A tyrosine, the last in a run of aromatic residues along one strand, marked the site where a 121-residue nanobody met its target, a DUF3892 domain-containing protein. All structures and binding effects described here were computed, and none has been tested experimentally.

Target sequence: MTNQVTCITKPHPHSPREHITHVGGVNPKGGFWYHTREQVADMIDSGKYSFHVKVGLYEVPVRTYILHGVKYIRTAPDDTTRDNLLSLNQCPVRAAA

Starting nanobody: QVQLQESGGGLVQAGGSLRLSCAASGRTYSISAMGWFRQAPGTEREFVAAIWRRTGFTYYADSVKGRFTISIDKAKNTVYLQMNSLKPEDTAVYYCAASDTGTMTPEADYWGQGTQVTVSS

Folding the sequences together gives this model.
């Protein structure tokens, strides 16, 4: 079963895909996972884990890519279409003290 | 390599409060997230709440939002669960869990022995 990404963390609403620092999601067996972008990329590259963004009834796979030696994640093959990751809400932040 | 010890469970009347504690020992520098699951007899273990140490990010099951608050004392490697407005449905064994990767699901890396919480009507 592939893991659904339900939220992202980035510095600004208009941040590009490459500025996503963390992603989070739910598990069918319960609970929540919250990983850095690089951690998710490593998990995908290991061949043991799969991630997707749900668009309507479809599951769009998350793939990895390398830019200047840094691992990133994407759903779109290039910059000509808006990446589905950017349509996700920001992950919740901790409540104020 | 990491040991988790829960405390603070007990019997309480509905509407009451309890505070659970979970102290981590061993190679605690690896822990990315800590949190709580619970299991009532005849049910599967259910996620309650978790906190990610580095970011302060927290996540709650819908059934406890607004009633339970998770917090962490990083210096003591201890996570707390403040449980307010307790209901009989909250009766369960509460398990502390921790993850080196930030995976706070049944696949979490470390588990405590559990502490019983009983909420009487």
């Amino acid at each position: 079963m592939t893991n659904q990404v339900t939220c992202i963390t980035k510095p600004h609403p208009h941040s590009p895909r490459e500025h996503i620092t963390h992603v989070g999601g739910v598990n069918p067996k319960g609970g929540f996972w919250y990983h850095t972008r690089e951690q998710v990329a490593d998990m995908i590259d290991s061949g043991k884990y799969s991630f997707h963004v749900k668009v309507g009834l479809y599951e769009v796979p998350v793939r990895t890519y390398i830019l200047h030696g840094v691992k990133y994640i994407r759903t779109a093959p290039d910059d000509t279409t808006r990446d589905n990751l950017l349509s996700l809400n920001q992950c919740p932040v901790r409540a104020a003290a | 390599q990491v040991q988790l010890q829960e405390s603070g469970g007990g019997l309480v009347q509905a509407g009451g409060s309890l505070r659970l504690s979970c102290a981590a020992s061993g190679r605690t520098y690896s822990i990315s997230a800590m949190g709580w699951f619970r299991q009532a007899p005849g049910t599967e273990r259910e996620f309650v709440a978790a906190i990610w140490r580095r970011t302060g990010f927290t996540y709650y099951a819908d059934s406890v939002k607004g009633r339970f608050t998770i917090s962490i004392d990083k210096a003591k490697n201890t996570v707390y669960l403040q449980m307010n407005s307790l209901k009989p449905e909250d009766t369960a064994v509460y398990y502390c869990a921790a993850s080196d990767t930030g995976t706070m699901t049944p696949e979490a890396d470390y588990w405590g022995q559990g502490t019983q919480v009983t909420v009487s009507s």

Residues are numbered sequentially along each chain, without an antibody numbering scheme. The nanobody's CDR2 and CDR3 loops lay against the target strand bearing Phe32, Trp33, Tyr34 and His35. Each design was a single edit to the template, meaning the best nanobody so far.

## Design 1: threonine at 57

The edit p.Phe57Thr replaced a CDR2 ring that rested on the target's Phe32, Tyr34, Cys91 and Pro92. Against the template, predicted binding was much worse. No reliable pose emerged, perhaps because a small, polar side chain covered this hydrophobic patch poorly.

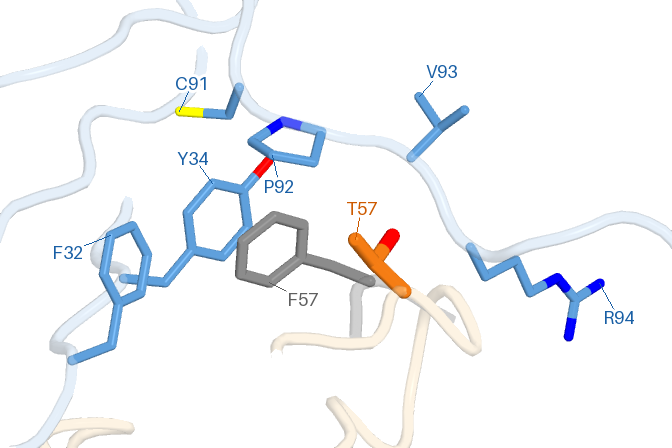
Position 57 in p.Phe57Thr, overlaid on the template's pose, with the old side chain gray, the new one orange, and target residues including Phe32 and Tyr34 blue. Here and below, any dashes link polar atoms that lie close in one sampled model; the description keeps to bonds found in a majority of the models.

## Design 2: alanine at 57

With p.Phe57Ala, the same ring over Phe32 and Tyr34 gave way to a methyl group. The variant was expected to bind far more weakly than the template. Its placement was uncertain. Alanine is nonpolar, so lost bulk seemed the likely problem.

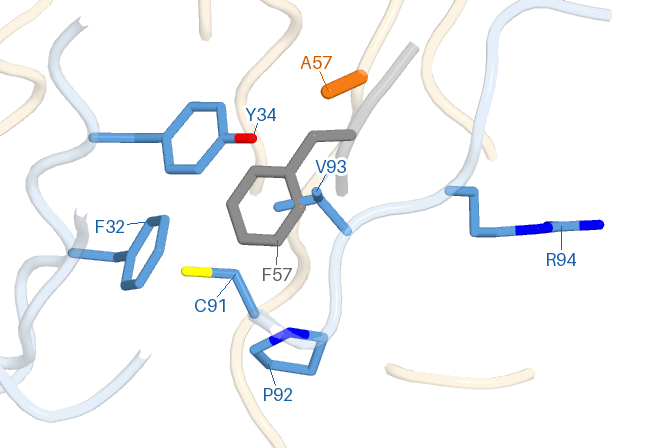
The p.Phe57Ala edit beside target Phe32, Tyr34 and Pro92.

## Design 3: isoleucine at 103

In CDR3, p.Thr103Ile changed a residue that only grazed the target's Phe32, Trp33 and His35. This variant probably bound much worse, according to the prediction. It had no dependable pose, hinting that nearby aromatic rings did not make this a simple hydrophobic pocket.

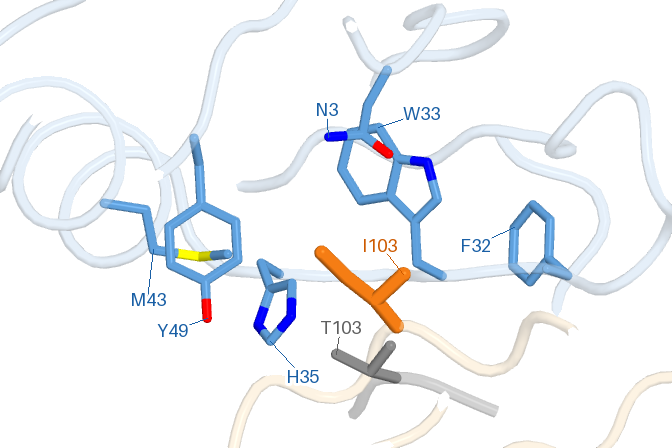
The p.Thr103Ile edit near target Trp33 and His35.

## Design 4: tyrosine at 105

The edit p.Thr105Tyr put a large ring where a CDR3 threonine lay against the target's Asn27 and Gly31. It sharply lowered predicted affinity. The complex could not be modeled convincingly. Packing against glycine means approaching the backbone closely, which may have left no room for a ring.

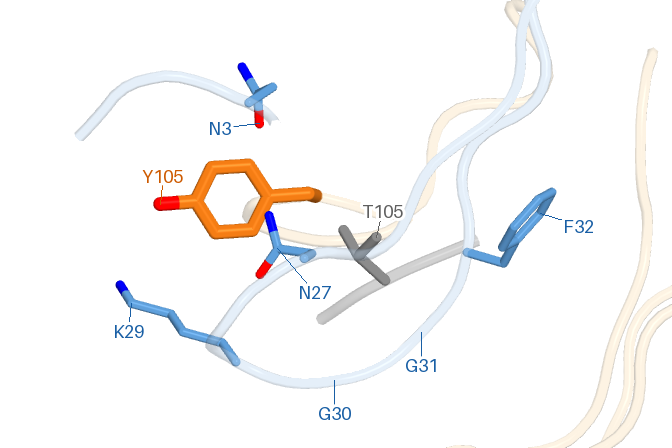
The p.Thr105Tyr edit on the template's pose, near target Asn27 and Gly31.

## Design 5: alanine at 105

Next, p.Thr105Ala shortened that side chain beside Asn27 and Gly31. The computed verdict was an impaired binder. Ala105 kept the Asn27 contact but lost Gly31, and a new hydrogen bond from the nanobody's Glu107 to Asn27 apparently did not compensate. Alanine was probably too small to fill the space.

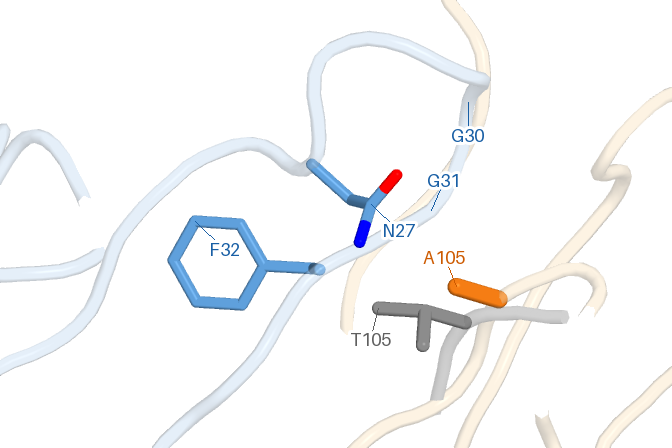
The p.Thr105Ala edit beside target Asn27 and Gly31.

## Design 6: methionine at 105

The edit p.Thr105Met offered Asn27 and Gly31 a long, flexible chain in place of threonine. The modeled result was a large loss in affinity. No trustworthy pose was found, suggesting that flexibility could not make up for excess length.

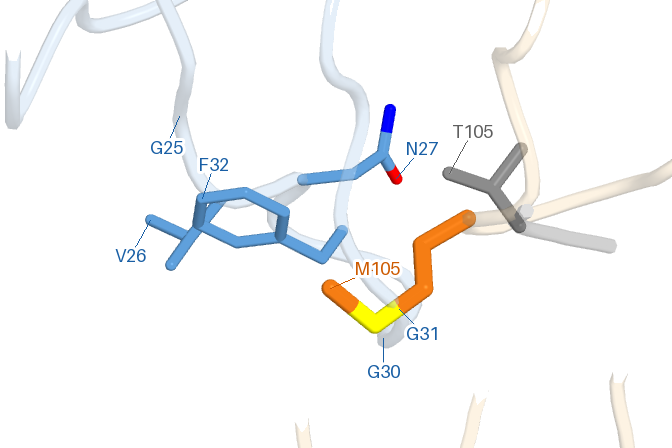
The p.Thr105Met edit on the template's pose, near target Val26, Asn27 and Gly31.

## Design 7: valine at 55

In CDR2, p.Thr55Val altered a residue that brushed the target's His22 and Tyr34. Compared with the template, it was predicted to be better. Val55 packed against Tyr34, while elsewhere the nanobody's Thr105 reached Gly30 and its Glu107 formed a salt bridge with Lys29. Valine keeps threonine's shape but trades the hydroxyl for a methyl, which plausibly suited the aromatic ring. This design became the template.

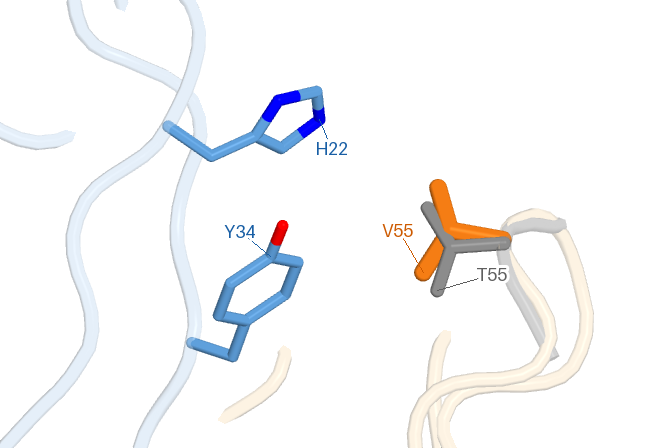
The p.Thr55Val edit beside target His22 and Tyr34.

## Design 8: serine at 58

The edit p.Thr58Ser removed a methyl from a CDR2 residue leaning on the target's Arg94. Binding was expected to be on par with the template. Ser58 made only a glancing contact with Ala95, so the methyl seemed to contribute little. Threonine stayed.

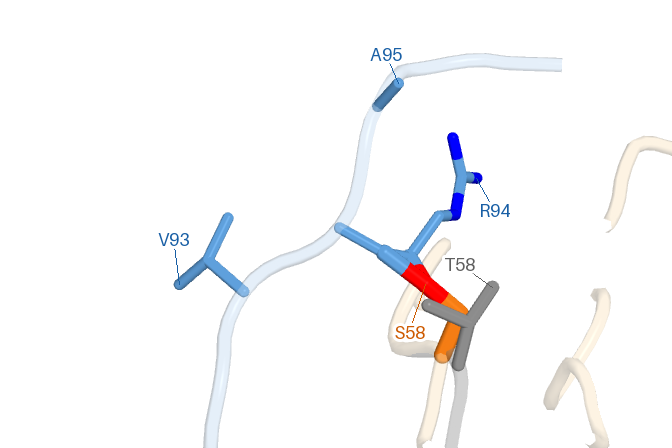
The p.Thr58Ser edit near target Arg94 and Ala95.

## Design 9: tyrosine at 57

With p.Phe57Tyr, a hydroxyl was added to the ring that now touched the target's Phe32, Tyr34, Cys91, Pro92 and Val93. The model suggested that this variant bound worse. Tyr57 lay against Tyr34, Val93 and Arg94, and the nanobody's Gly56 and Thr58 gained backbone hydrogen bonds with Ala96 and Arg94, respectively. Thr105 lost Gly30. The hydroxyl may have been awkward to accommodate in this hydrophobic patch.

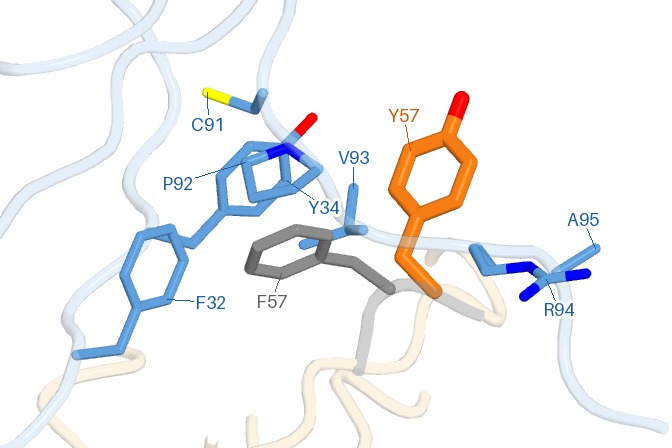
The p.Phe57Tyr edit among target Phe32, Tyr34, Val93 and Arg94.

## Design 10: leucine at 52

The edit p.Trp52Leu replaced a CDR2 tryptophan that spanned the target's Phe32, Trp33 and Tyr34 and hydrogen-bonded to the Tyr34 backbone. Computed affinity fell steeply. The pose was unresolved. Leucine offers neither a broad flat face nor a side-chain hydrogen-bond donor, and either could have mattered.

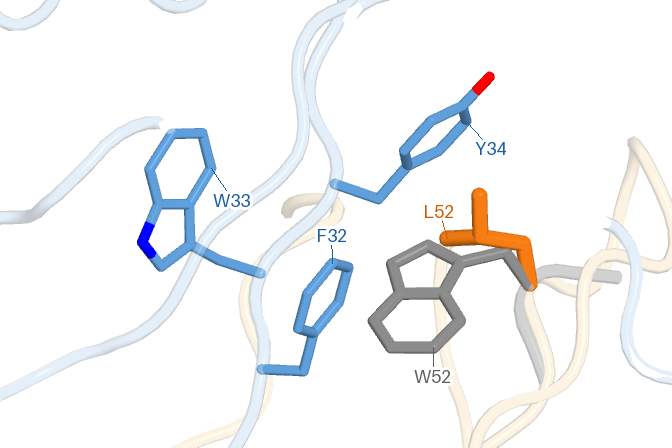
The p.Trp52Leu edit on the template's pose, against target Phe32, Trp33 and Tyr34.

## Design 11: leucine at 105

In p.Thr105Leu, the threonine nestled against the target's Asn27, Gly30 and Gly31 became a larger hydrophobic residue. The predicted verdict was a badly impaired binder. No credible pose resulted, consistent with crowding against the glycines.

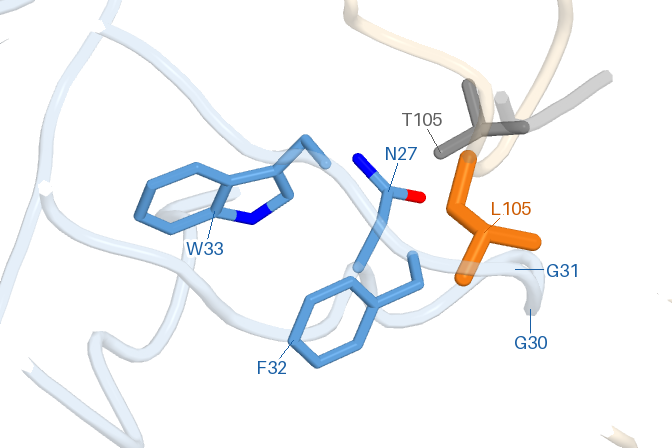
The p.Thr105Leu edit on the template's pose, near target Asn27, Gly30 and Gly31.

## Design 12: asparagine at 105

The edit p.Thr105Asn kept a polar group at the same spot beside Asn27, Gly30 and Gly31. A large loss in affinity was predicted. The model could not place the nanobody with confidence. Polarity alone seemed insufficient without threonine's compact, branched shape.

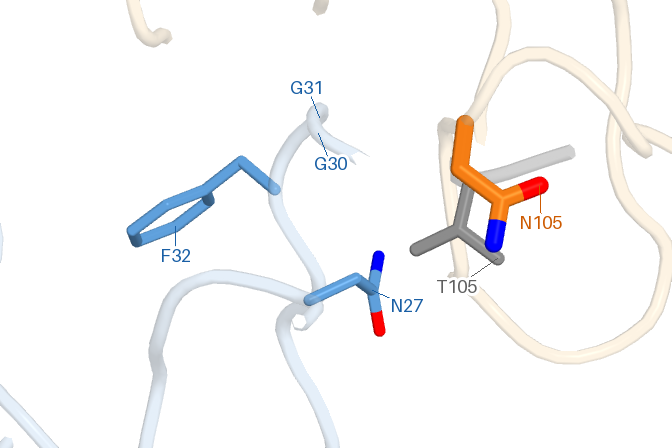
The p.Thr105Asn edit beside target Asn27, Gly30 and Gly31.

## Design 13: leucine at 103

With p.Thr103Leu, a hydrophobic chain replaced the threonine that skimmed the target's Phe32, Trp33 and His35. Relative to the template, the computed outcome was much worse. As with isoleucine, no firm pose emerged, so a branched hydrocarbon appeared ill suited here.

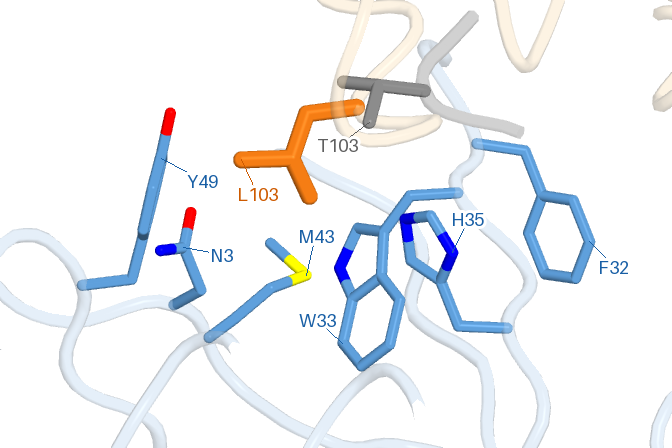
The p.Thr103Leu edit near target Trp33, His35 and Met43.

## Design 14: lysine at 59

The edit p.Tyr59Lys exchanged a CDR2 ring resting on the target's Phe32 for a charged chain. Far weaker binding than the template's was expected. Lys59 still touched Phe32, but the nanobody's Trp52 lost its hydrogen bond to the Tyr34 backbone. A flexible chain probably substituted poorly for ring-to-ring packing, though the contacts did not fully explain so large a drop.

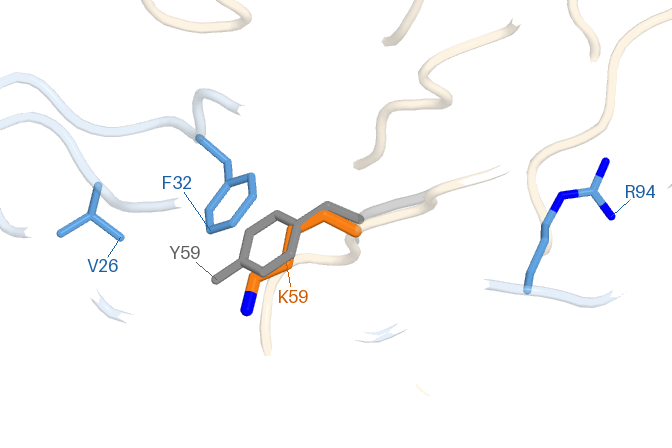
The p.Tyr59Lys edit near target Phe32 and Arg94.

## Design 15: isoleucine at 57

In p.Phe57Ile, a branched aliphatic chain replaced the ring covering the target's Phe32, Tyr34, Cys91, Pro92 and Val93. The prediction was that this variant bound better. Ile57 packed on Tyr34 and Val93. The nanobody's Gly56 and Thr58 formed backbone hydrogen bonds with Ala96 and Arg94, and Thr58 also touched Ala96. Meanwhile Trp52 lost its hydrogen bond to Tyr34, and Thr105 left Gly30.

The tyrosine variant had gained the same backbone bonds and fared worse, so they could not be the whole explanation. Isoleucine may have combined enough bulk with a wholly nonpolar surface. It joined Val55 in the template.

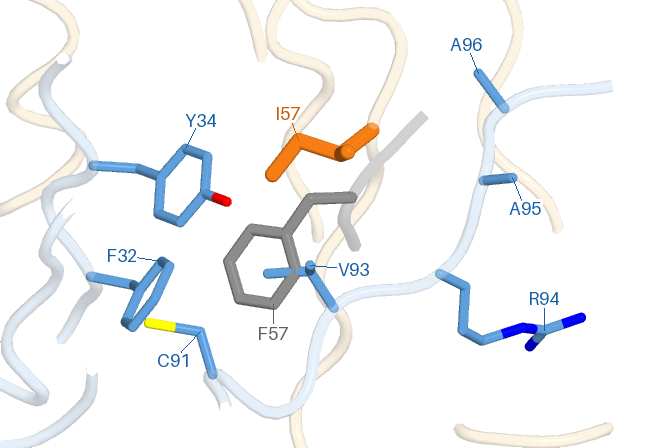
The p.Phe57Ile edit among target Tyr34, Val93, Arg94 and Ala96.

## Design 16: leucine at 101

The edit p.Thr101Leu changed a CDR3 residue whose backbone hydrogen-bonded to the target's His35 and Gln39. It left predicted affinity about the same. Leu101 kept those bonds and added packing on the helix residue Met43. The backbone probably did the useful work here, and the edit was not retained.

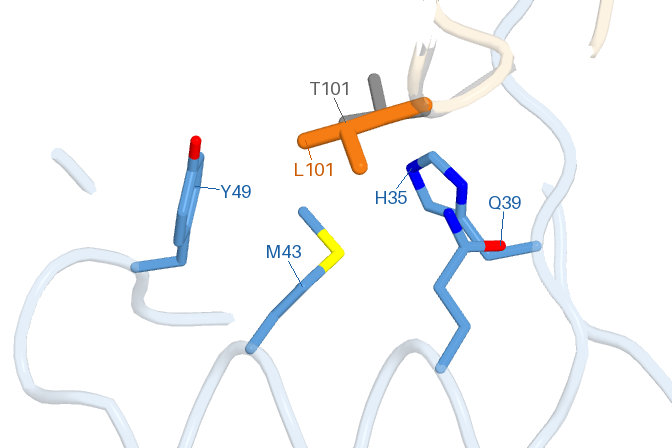
The p.Thr101Leu edit near target His35, Gln39 and Met43.

## Design 17: glutamine at 105

With p.Thr105Gln, a longer polar chain replaced the threonine, which now lay on the target's Asn27, Gly31 and Phe32. The modeled verdict was a severely impaired binder. The pose was again unreliable, in keeping with a space too tight for anything larger than threonine.

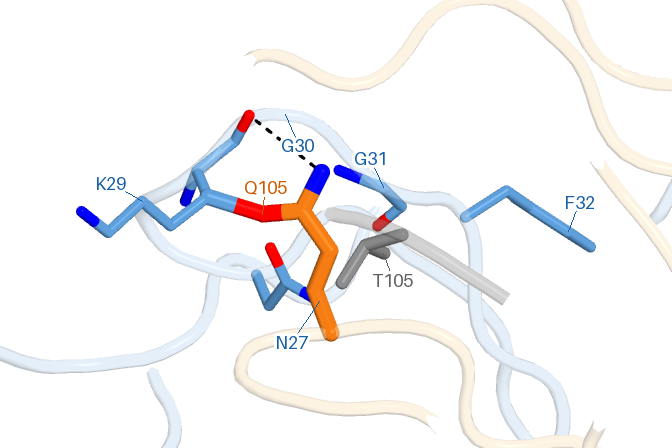
The p.Thr105Gln edit beside target Asn27, Gly31 and Phe32.

## Design 18: arginine at 103

The edit p.Thr103Arg introduced a long, charged side chain where threonine now packed on the target's Trp33. The computed result was a gain in affinity. Arg103 lay against Trp33 and His35 and hydrogen-bonded to Asn3 and His35, although the nanobody's Trp52 lost contact with Trp33. Arginine's slender stem and polar tip probably satisfied both aromatic and polar neighbors, as isoleucine and leucine could not on earlier templates. The edit was carried forward.

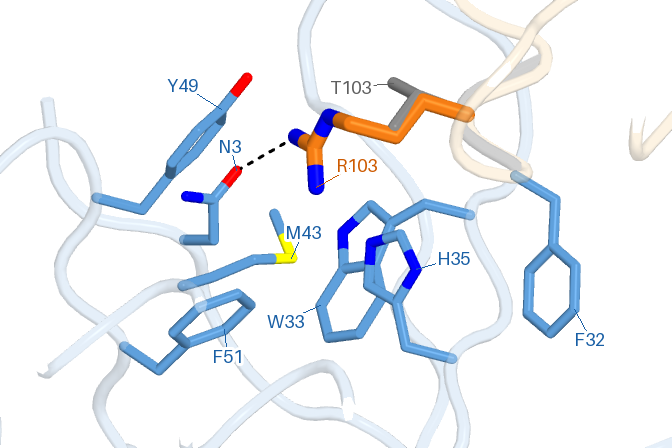
The p.Thr103Arg edit among target Asn3, Trp33 and His35.

## Design 19: tyrosine at 103

In p.Arg103Tyr, a rigid ring replaced the arginine that engaged the target's Asn3, Trp33 and His35. Against the template, predicted binding was much worse. Tyr103 hydrogen-bonded to Asn3 and packed on Asn3, Trp33, Met43 and Tyr49, but lost His35. The nanobody's Gly102 also lost its backbone bond with Tyr34, and Thr58 lost a hydrogen bond to the Arg94 backbone. Fitting the ring may have pulled CDR3 away from the target strand, a cost that extra packing did not repay.

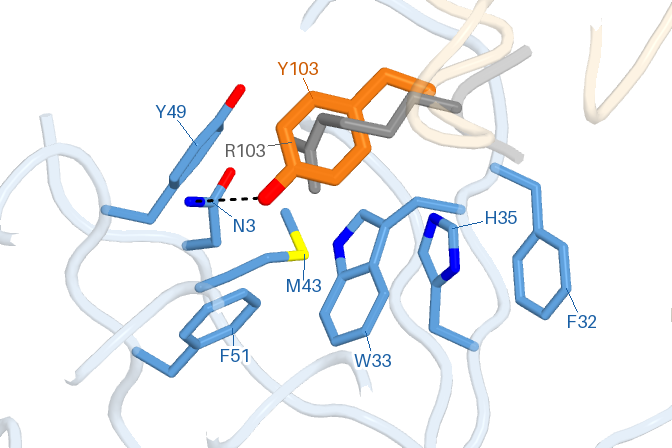
The p.Arg103Tyr edit among target Asn3, Trp33, Met43 and Tyr49.

## What the target wanted

The best nanobody was design 18, carrying p.Thr55Val, p.Phe57Ile and p.Thr103Arg. It had a confidently modeled interface and was predicted to bind far better than the starting nanobody.

Final sequence: QVQLQESGGGLVQAGGSLRLSCAASGRTYSISAMGWFRQAPGTEREFVAAIWRRVGITYYADSVKGRFTISIDKAKNTVYLQMNSLKPEDTAVYYCAASDTGRMTPEADYWGQGTQVTVSS

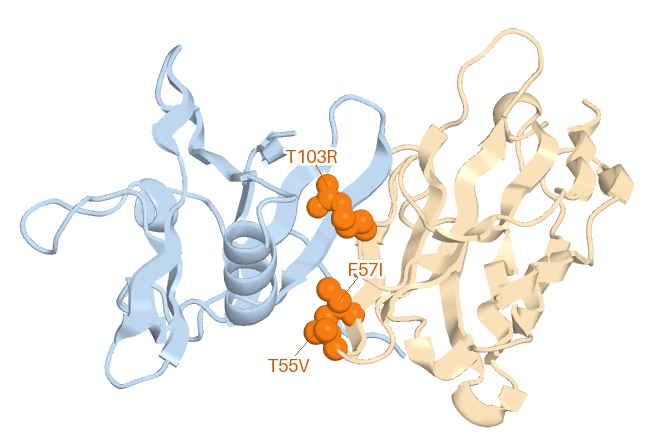
The final complex, with the target pale blue, the nanobody pale orange, and side chains that differ from the start as orange spheres.

The predictions favored a binder that paired with the target's backbone. In CDR3, Gly102 and Met104 bonded to Tyr34 and Phe32, while the backbone of position 101 held His35 and Gln39. In CDR2, Gly56 and Thr58 paired with the target's terminal loop at Ala96 and Arg94. Leucine at 101 and serine at 58 were tolerated without benefit.

Among the nanobody's side chains, the predictions favored the aromatic Trp52 and Tyr59 over the target's Phe32, and the branched, nonpolar Val55 and Ile57 on the Tyr34 side. Position 103 did best with arginine's reach and hydrogen-bond donors, and position 105 with a compact threonine. They argued against losing the rings at 52 or 59, placing small or hydroxyl-bearing residues at 57, putting branched hydrocarbons or tyrosine at 103, and every replacement tried at 105.